# Shaping a minibinder for N-(5'-phosphoribosyl)anthranilate isomerase

How does a small helical protein grip a surface that is partly oily and partly charged? This site on N-(5'-phosphoribosyl)anthranilate isomerase from Candidatus Roizmanbacteria sets methionine, valine and tyrosine among arginines, aspartates and polar loops. Burying nonpolar surface is generally favorable, but any polar group stripped of water needs a new partner.

Target sequence: MKTKICGIQSVVDAQIVIQASADYIGLNFVRSSKRRVNMDTARQIIQLTHSMPSDIKTVGVFQNQTSDYVNMVADNLDLDFVQLHGDETPEFCTRIERSIIKTFSLEPRFDVEKISRYMNKYKVAHFLVDRQVQGEGEPLPVDQLRELAKRTPFFLAGGLTPNNVTSIARTVNPFGLDVAGGVEREGQIDKKKVNEFVKNLLNLPSIPSLPRRGLKRGGEHYI

Starting binder, 85 residues: MNEETLLKYVKKLKNEKIIKEQEEIVRKKFAEGKIEEAFTNLANAILDRIQDLEGDPDAEEDVKNLKELNREIRKEQRRRKRARQ

Predicted starting complex, target first:
Amino acid sequence: MKTKICGIQSVVDAQIVIQASADYIGLNFVRSSKRRVNMDTARQIIQLTHSMPSDIKTVGVFQNQTSDYVNMVADNLDLDFVQLHGDETPEFCTRIERSIIKTFSLEPRFDVEKISRYMNKYKVAHFLVDRQVQGEGEPLPVDQLRELAKRTPFFLAGGLTPNNVTSIARTVNPFGLDVAGGVEREGQIDKKKVNEFVKNLLNLPSIPSLPRRGLKRGGEHYI
Amino acid sequence: MNEETLLKYVKKLKNEKIIKEQEEIVRKKFAEGKIEEAFTNLANAILDRIQDLEGDPDAEEDVKNLKELNREIRKEQRRRKRARQ
Repeated sequence: MKTKICGIQSVVDAQIVIQASADYIGLNFVRSSKRRVNMDTARQIIQLTHSMPSDIKTVGVFQNQTSDYVNMVADNLDLDFVQLHGDETPEFCTRIERSIIKTFSLEPRFDVEKISRYMNKYKVAHFLVDRQVQGEGEPLPVDQLRELAKRTPFFLAGGLTPNNVTSIARTVNPFGLDVAGGVEREGQIDKKKVNEFVKNLLNLPSIPSLPRRGLKRGGEHYI
Repeated sequence: MNEETLLKYVKKLKNEKIIKEQEEIVRKKFAEGKIEEAFTNLANAILDRIQDLEGDPDAEEDVKNLKELNREIRKEQRRRKRARQ
């Protein structure tokens, strides 16, 4: 199961993520984000990913920015992916030069059929389902998320921590898991939490991916 | 492209504090023989500046000019890379 650690703002934090063997590292370029990184720091982080023996993929996060800006940042940093976290349309995505992760923010209760049809309008490399339930404490709709994951592979984000990730991964069976705040302490990436998050996914029983015809990832488990 | 040309490009950032900081970096990198780092630093500053100005209707022309400048810097970086091969 894939792991994505997002909101990385320093070379020290990037080293933690790479050494934990995460699959994706996320850098945030959204101006209003508390996790925003500047270009100089971003370039140092990208250089680190190339200098270490790692297959980690680099992801730049954007929200409702111009396609010119997104493409310029991605070209200057040689990003593997761009993540579009806003209201970007399928047509907007045709103007993006790099592989895309498209984010869909879900309400606590959603219609699986409607969301699946909406997601299928996008021709992108990956989907990310983000549950933005800040301060409400509502439980995750794991049955609906599991049903959605059967239709379309996605990264699951929102409310993930080292303590809950194993149960959520087993129940939902997503393509991957995305975390930012759940591995932070006082607004900073915490090495122990990052290592626990990744380790807890490695300690799962082997969950075979149920491939789509001719593909390899995003399946259901059986023994 | 030489140090004086890059110093002229820095002035297009149109913010006195940022211009002063970037001029110092360009001069330092050239004195150290780190010319490729000077280009990279300027490209980074241009993109950060575009992000800061994005969405300000009074800055639309500045954003356009900075985008053109970024394209010129990237073109020179690619030319220099080919010349080293």

All structures and outcomes here come from computed predictions of the interface, not from measurements. Each candidate is made from and compared with the template, the best design so far.

## 1. L47F/D48Q

On binder helix 3, L47 rests against target M39, M72, V73 and N76, while D48 meets target N38 and M39 and hydrogen-bonds to the M39 backbone. Is L47F/D48Q worth pursuing for binding?

Result: No, it is predicted to bind far worse. No reliable pose emerges. The ring may crowd its neighbors, or glutamine may lose the backbone bond, but the effects cannot be separated.

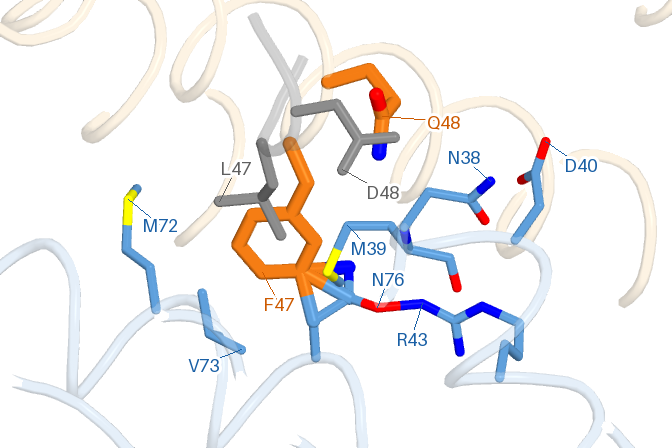
L47F/D48Q near target M39, M72 and N76, with old side chains gray, new ones orange and target residues blue. Only one of the repeated predictions is pictured each time, with dashes for its possible hydrogen bonds; the text goes by what most predictions agree on, which may be fewer bonds.

## 2. I50R

Binder I50, on helix 3, leans on target Y69. If the binder carried I50R, would binding get stronger?

Result: No, predicted binding weakens sharply. The binder cannot be placed with confidence. A long, charged side chain is probably a poor replacement for compact nonpolar contact with this ring.

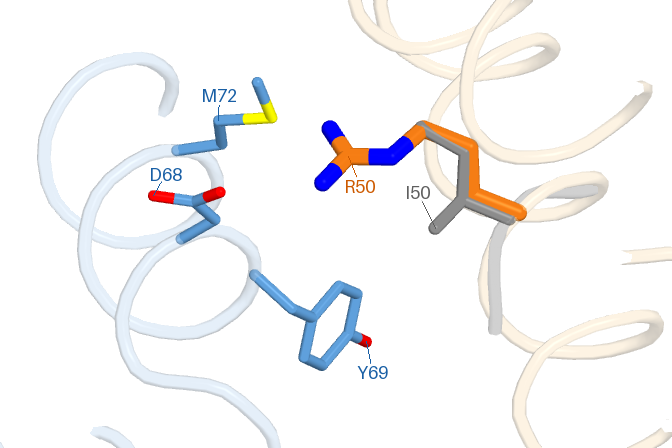
I50R laid onto the template's pose, beside target D68, Y69 and M72.

## 3. N44M/Q51R

On binder helix 3, N44 touches target M39. Binder Q51 lies against target R31, R36 and Y69, hydrogen-bonding to R36 and the F29 backbone. Does N44M/Q51R raise, lower or preserve binding?

Result: It greatly lowers predicted binding. The pose is uncertain. An arginine beside two target arginines could be repelled, though N44M may share the blame.

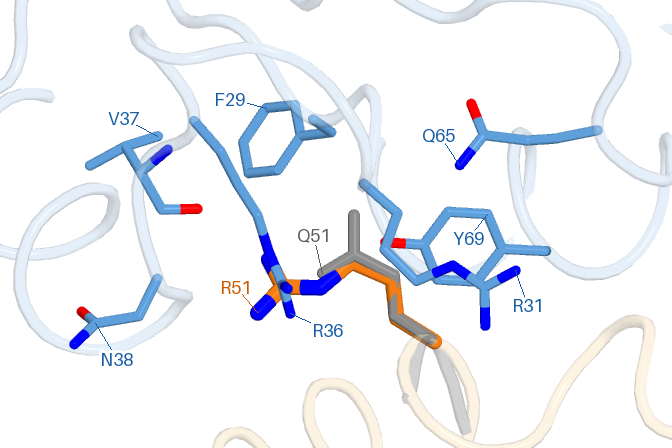
Q51R laid onto the template's pose, near target F29, R31, R36 and Y69.

## 4. L47E

Binder L47 sits among target M39, M72, V73 and N76. Is the L47E candidate a stronger or weaker binder than the template?

Result: Much weaker, by prediction. The binder takes a different pose, in which E47 has no consistent partner. The likely cause is the cost of burying a carboxylate in a largely nonpolar patch.

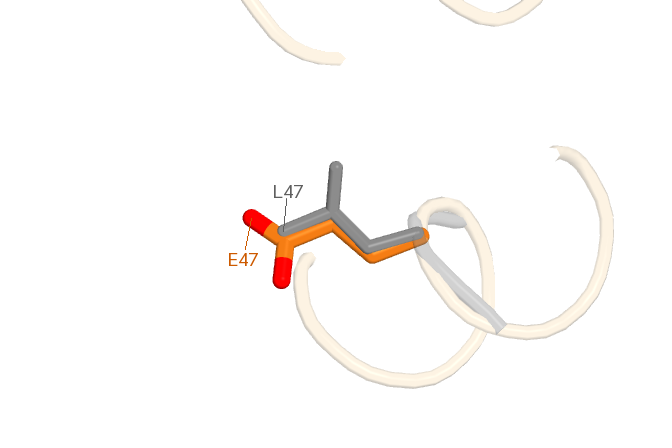
L47E with the template laid onto the new pose, and no target residue near enough to draw.

## 5. E54L

Binder E54, in a loop, only grazes target R31, Q65, T66 and Y69. Is E54L worth pursuing?

Result: No, its computed binding is far worse. No dependable complex appears. Leucine may be ill suited to these mostly polar neighbors, although such light contacts do not explain so large a loss.

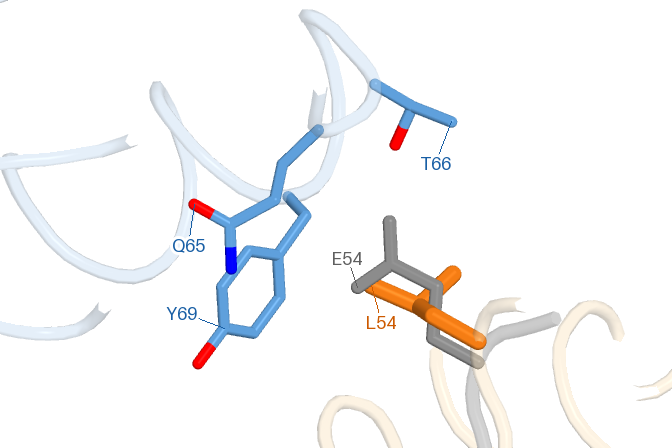
E54L beside target Q65, T66 and Y69.

## 6. A43G/N44Q

On binder helix 3, A43 just reaches target N76, and N44 contacts target M39. Would A43G/N44Q strengthen binding?

Result: No, modelled binding weakens greatly. The binder's placement is unreliable. Glycine may loosen the helix, or the longer amide may fit badly; neither substitution is tested alone.

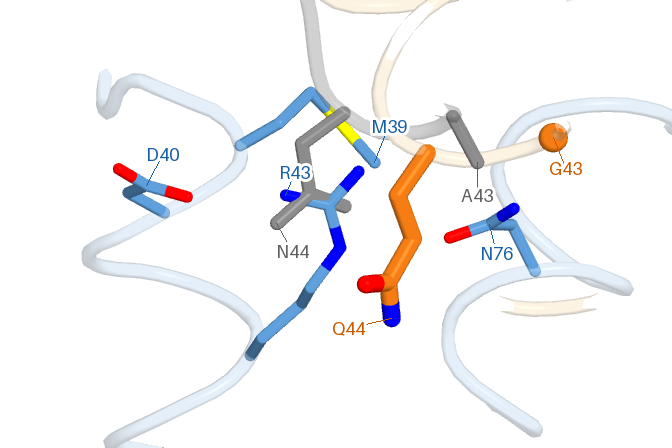
A43G/N44Q with target M39, D40, R43 and N76.

## 7. Q51S/E54I

Binder Q51 hydrogen-bonds to target F29 and R36, while binder E54 skims target R31, Q65, T66 and Y69. Does Q51S/E54I raise, lower or preserve binding?

Result: It lowers predicted binding steeply. There is no trustworthy pose to inspect. Serine may be too short to reach the target loop, and isoleucine may repeat leucine's apparent mismatch at binder position 54.

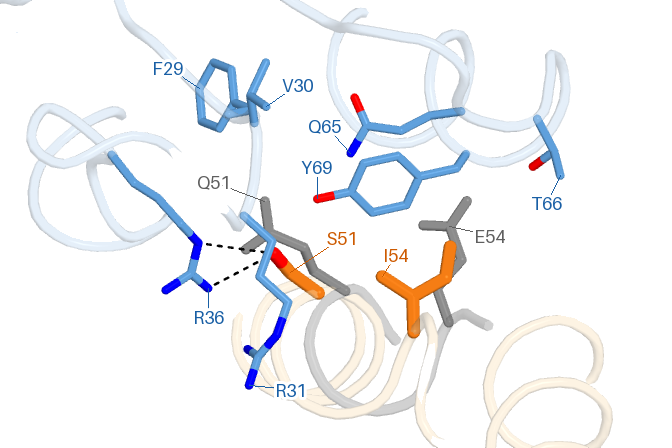
Q51S/E54I near target F29, R31, R36, T66 and Y69.

## 8. L47A/R74E

Binder L47 covers the patch around target M39 and M72. On binder helix 4, R74 forms a salt bridge with target D75 and hydrogen-bonds to its backbone. Is L47A/R74E stronger or weaker than the template?

Result: Far weaker in the prediction. No convincing pose is found. Alanine would plausibly leave the patch uncovered, and glutamate would face a like charge; either could be responsible.

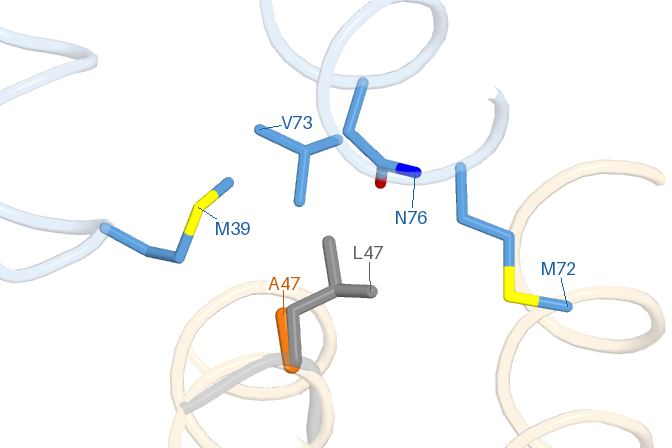
L47A laid onto the template's pose, with target M39, M72, V73 and N76.

## 9. R78K

Binder R78, on helix 4, also forms a salt bridge with target D75. Is R78K worth pursuing?

Result: Yes, it is predicted to bind better, and it becomes the template. K78 makes no lasting target contact, while binder E54 now settles against target T66. This salt bridge seems dispensable, but the contacts do not clearly explain the gain.

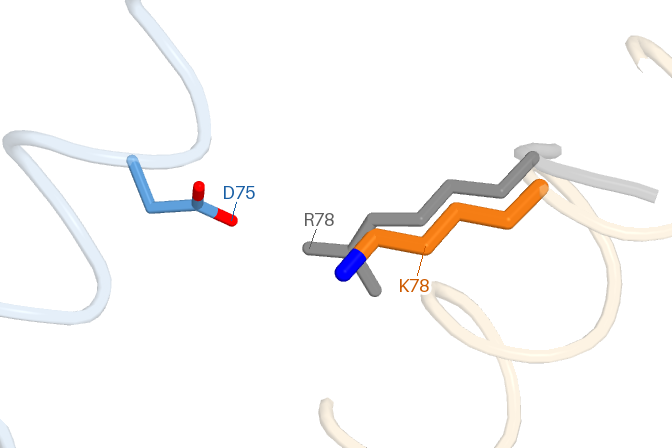
R78K beside target D75.

## 10. Q51N

Binder Q51 hydrogen-bonds to target R36 and the F29 backbone, and touches target R31 and Y69. If the binder carried Q51N, would binding get stronger?

Result: Yes, predicted binding strengthens, and Q51N joins the template. N51 keeps the F29 bond and trades the R36 bond for bonds to target Q65 and Y69. A backbone hydrogen bond to target R31 shifts from binder D52 to N51. One methylene shorter, the amide apparently fits these polar partners better.

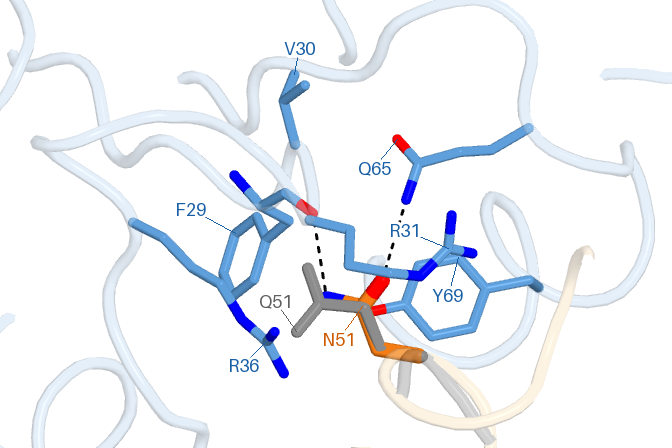
Q51N among target F29, R31, R36, Q65 and Y69.

## 11. Q22L/D52E

Binder Q22, on helix 2, has no regular target contact; binder D52, on helix 3, forms a salt bridge with target R36. Does Q22L/D52E raise, lower or preserve binding?

Result: It raises predicted binding, and both substitutions carry forward. L22 likewise lacks a target partner, and E52 only brushes target R31 and R36. Binder K67 gains a salt bridge to target D68, while binder N44, N51 and N70 lose contacts with target D40, R36 and M72, respectively. These mixed changes neither explain the gain nor single out one substitution.

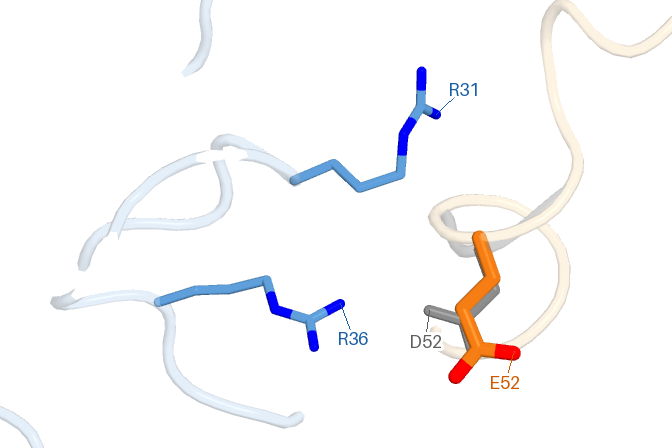
D52E beside target R31 and R36.

## 12. T40W/N51Q

Binder T40, on helix 3, rests on target R43, and binder N51 hydrogen-bonds to target F29, R31, Q65 and Y69. Is T40W/N51Q stronger or weaker than the template?

Result: Far weaker, as modelled. W40 still touches target R43, and binder E52 gains a backbone bond to target R31. Q51 bonds to target R36 instead of Q65 and Y69. That exchange and tryptophan's bulk may both contribute.

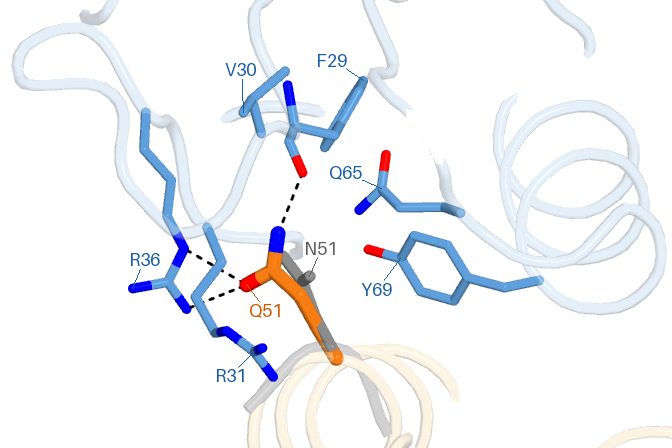
N51Q near target F29, R31, R36, Q65 and Y69.

## 13. E52L

Binder E52 makes only glancing contact with target R31 and R36. Is E52L worth pursuing?

Result: Not for binding, which is predicted to be about unchanged, so the template stays. Leucine meets the same arginines just as lightly, suggesting that a negative charge adds little here.

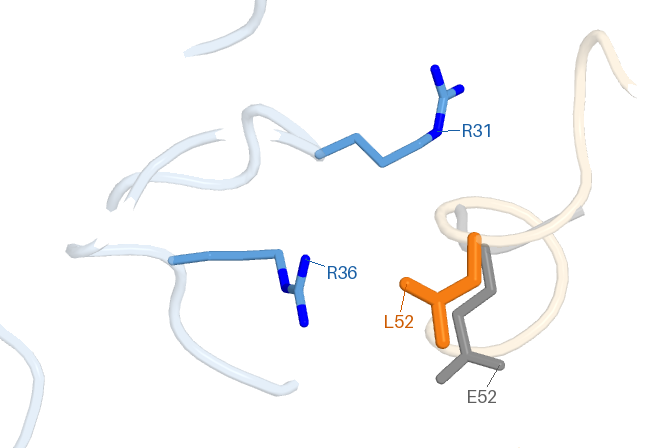
E52L with target R31 and R36.

## 14. N15D/K78F

Binder N15 lies in a loop without a consistent target partner, and binder K78 scarcely reaches target D75. Would N15D/K78F strengthen binding?

Result: No, expected binding stays about the same, and neither substitution is kept. Neither new residue holds a target contact, so both positions look tolerant. Binder N44 gains a hydrogen bond to target D40, and binder R71 a salt bridge to target D68, without evident benefit.

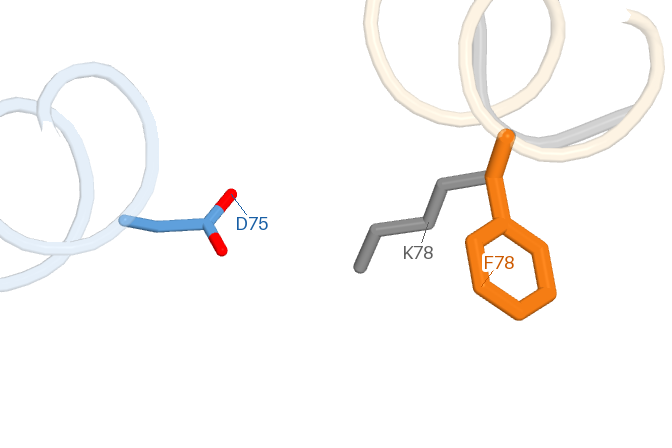
K78F beside target D75.

## 15. L47V

Binder L47 spans target M39, M72, V73 and N76. Does L47V raise, lower or preserve binding?

Result: It lowers predicted binding. Valine reaches only target M39 and M72. Binder I50 shifts from target Y69 to M72, binder R71 leaves M72, and binder N70 picks up target M72 and N76. Nonpolar character alone seems insufficient without leucine's reach.

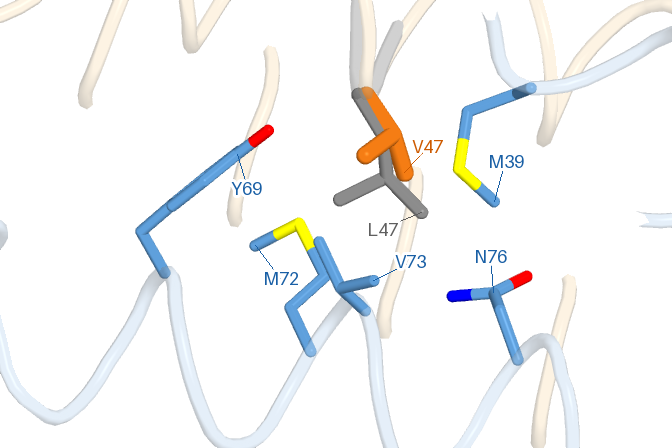
L47V among target M39, Y69, M72, V73 and N76.

## 16. N51Q

Binder N51 hydrogen-bonds to target F29, R31, Q65 and Y69. Is N51Q alone stronger or weaker than the template?

Result: Weaker, by prediction. Glutamine again exchanges the bonds to target Q65 and Y69 for one to R36, supporting the inference that the shorter amide fits better. The loss is smaller than in candidate 12, suggesting that T40W adds its own cost there.

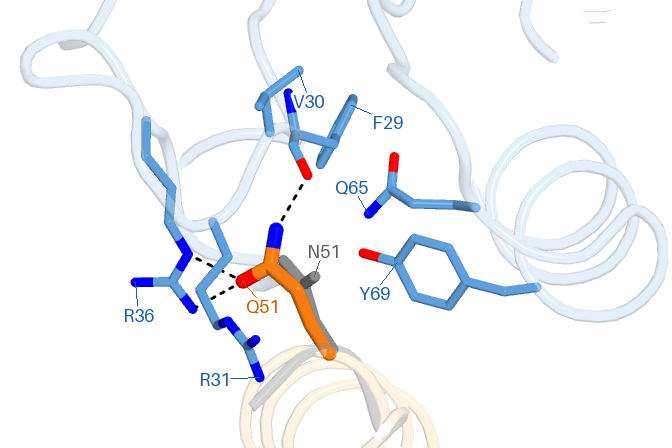
N51Q with target F29, R31, R36, Q65 and Y69.

## What does this target want from a binder?

The best design is candidate 11, carrying Q22L/Q51N/D52E/R78K. Its modelled interface is confident, and it is predicted to bind far better than the starting design.

Final sequence: MNEETLLKYVKKLKNEKIIKELEEIVRKKFAEGKIEEAFTNLANAILDRINELEGDPDAEEDVKNLKELNREIRKEQKRRKRARQ

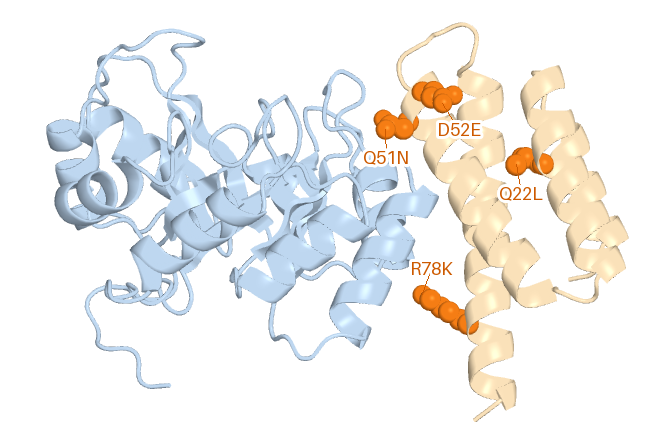
The final complex, with the target pale blue, the binder pale orange and side chains changed from the start as orange spheres.

The predictions favor a nonpolar center on binder helix 3, with leucine at 47 reaching target M39, M72, V73 and N76, and isoleucine at 50 against target Y69. Beside it they favor well-fitted polar groups: asparagine at binder position 51 for target F29, R31, Q65 and Y69, and glutamate at 54, which ends up hydrogen-bonded to target T66 and, through its backbone, R31.

Around these, binder T40 and N44 meet target R43, and binder D48 bonds to the target M39 backbone. On binder helix 4, K67 and R74 pair with target D68 and D75, and R71 rests on target M72. None of these supporting residues is changed alone, so their individual importance is less certain. Binder positions 15, 52 and 78 appear to tolerate variety, and an extra salt bridge does not guarantee better predicted binding.

The predictions argue against an acidic or shorter side chain at binder position 47, arginine at 50, the longer amide at 51, leucine at 54 and probably tryptophan at 40.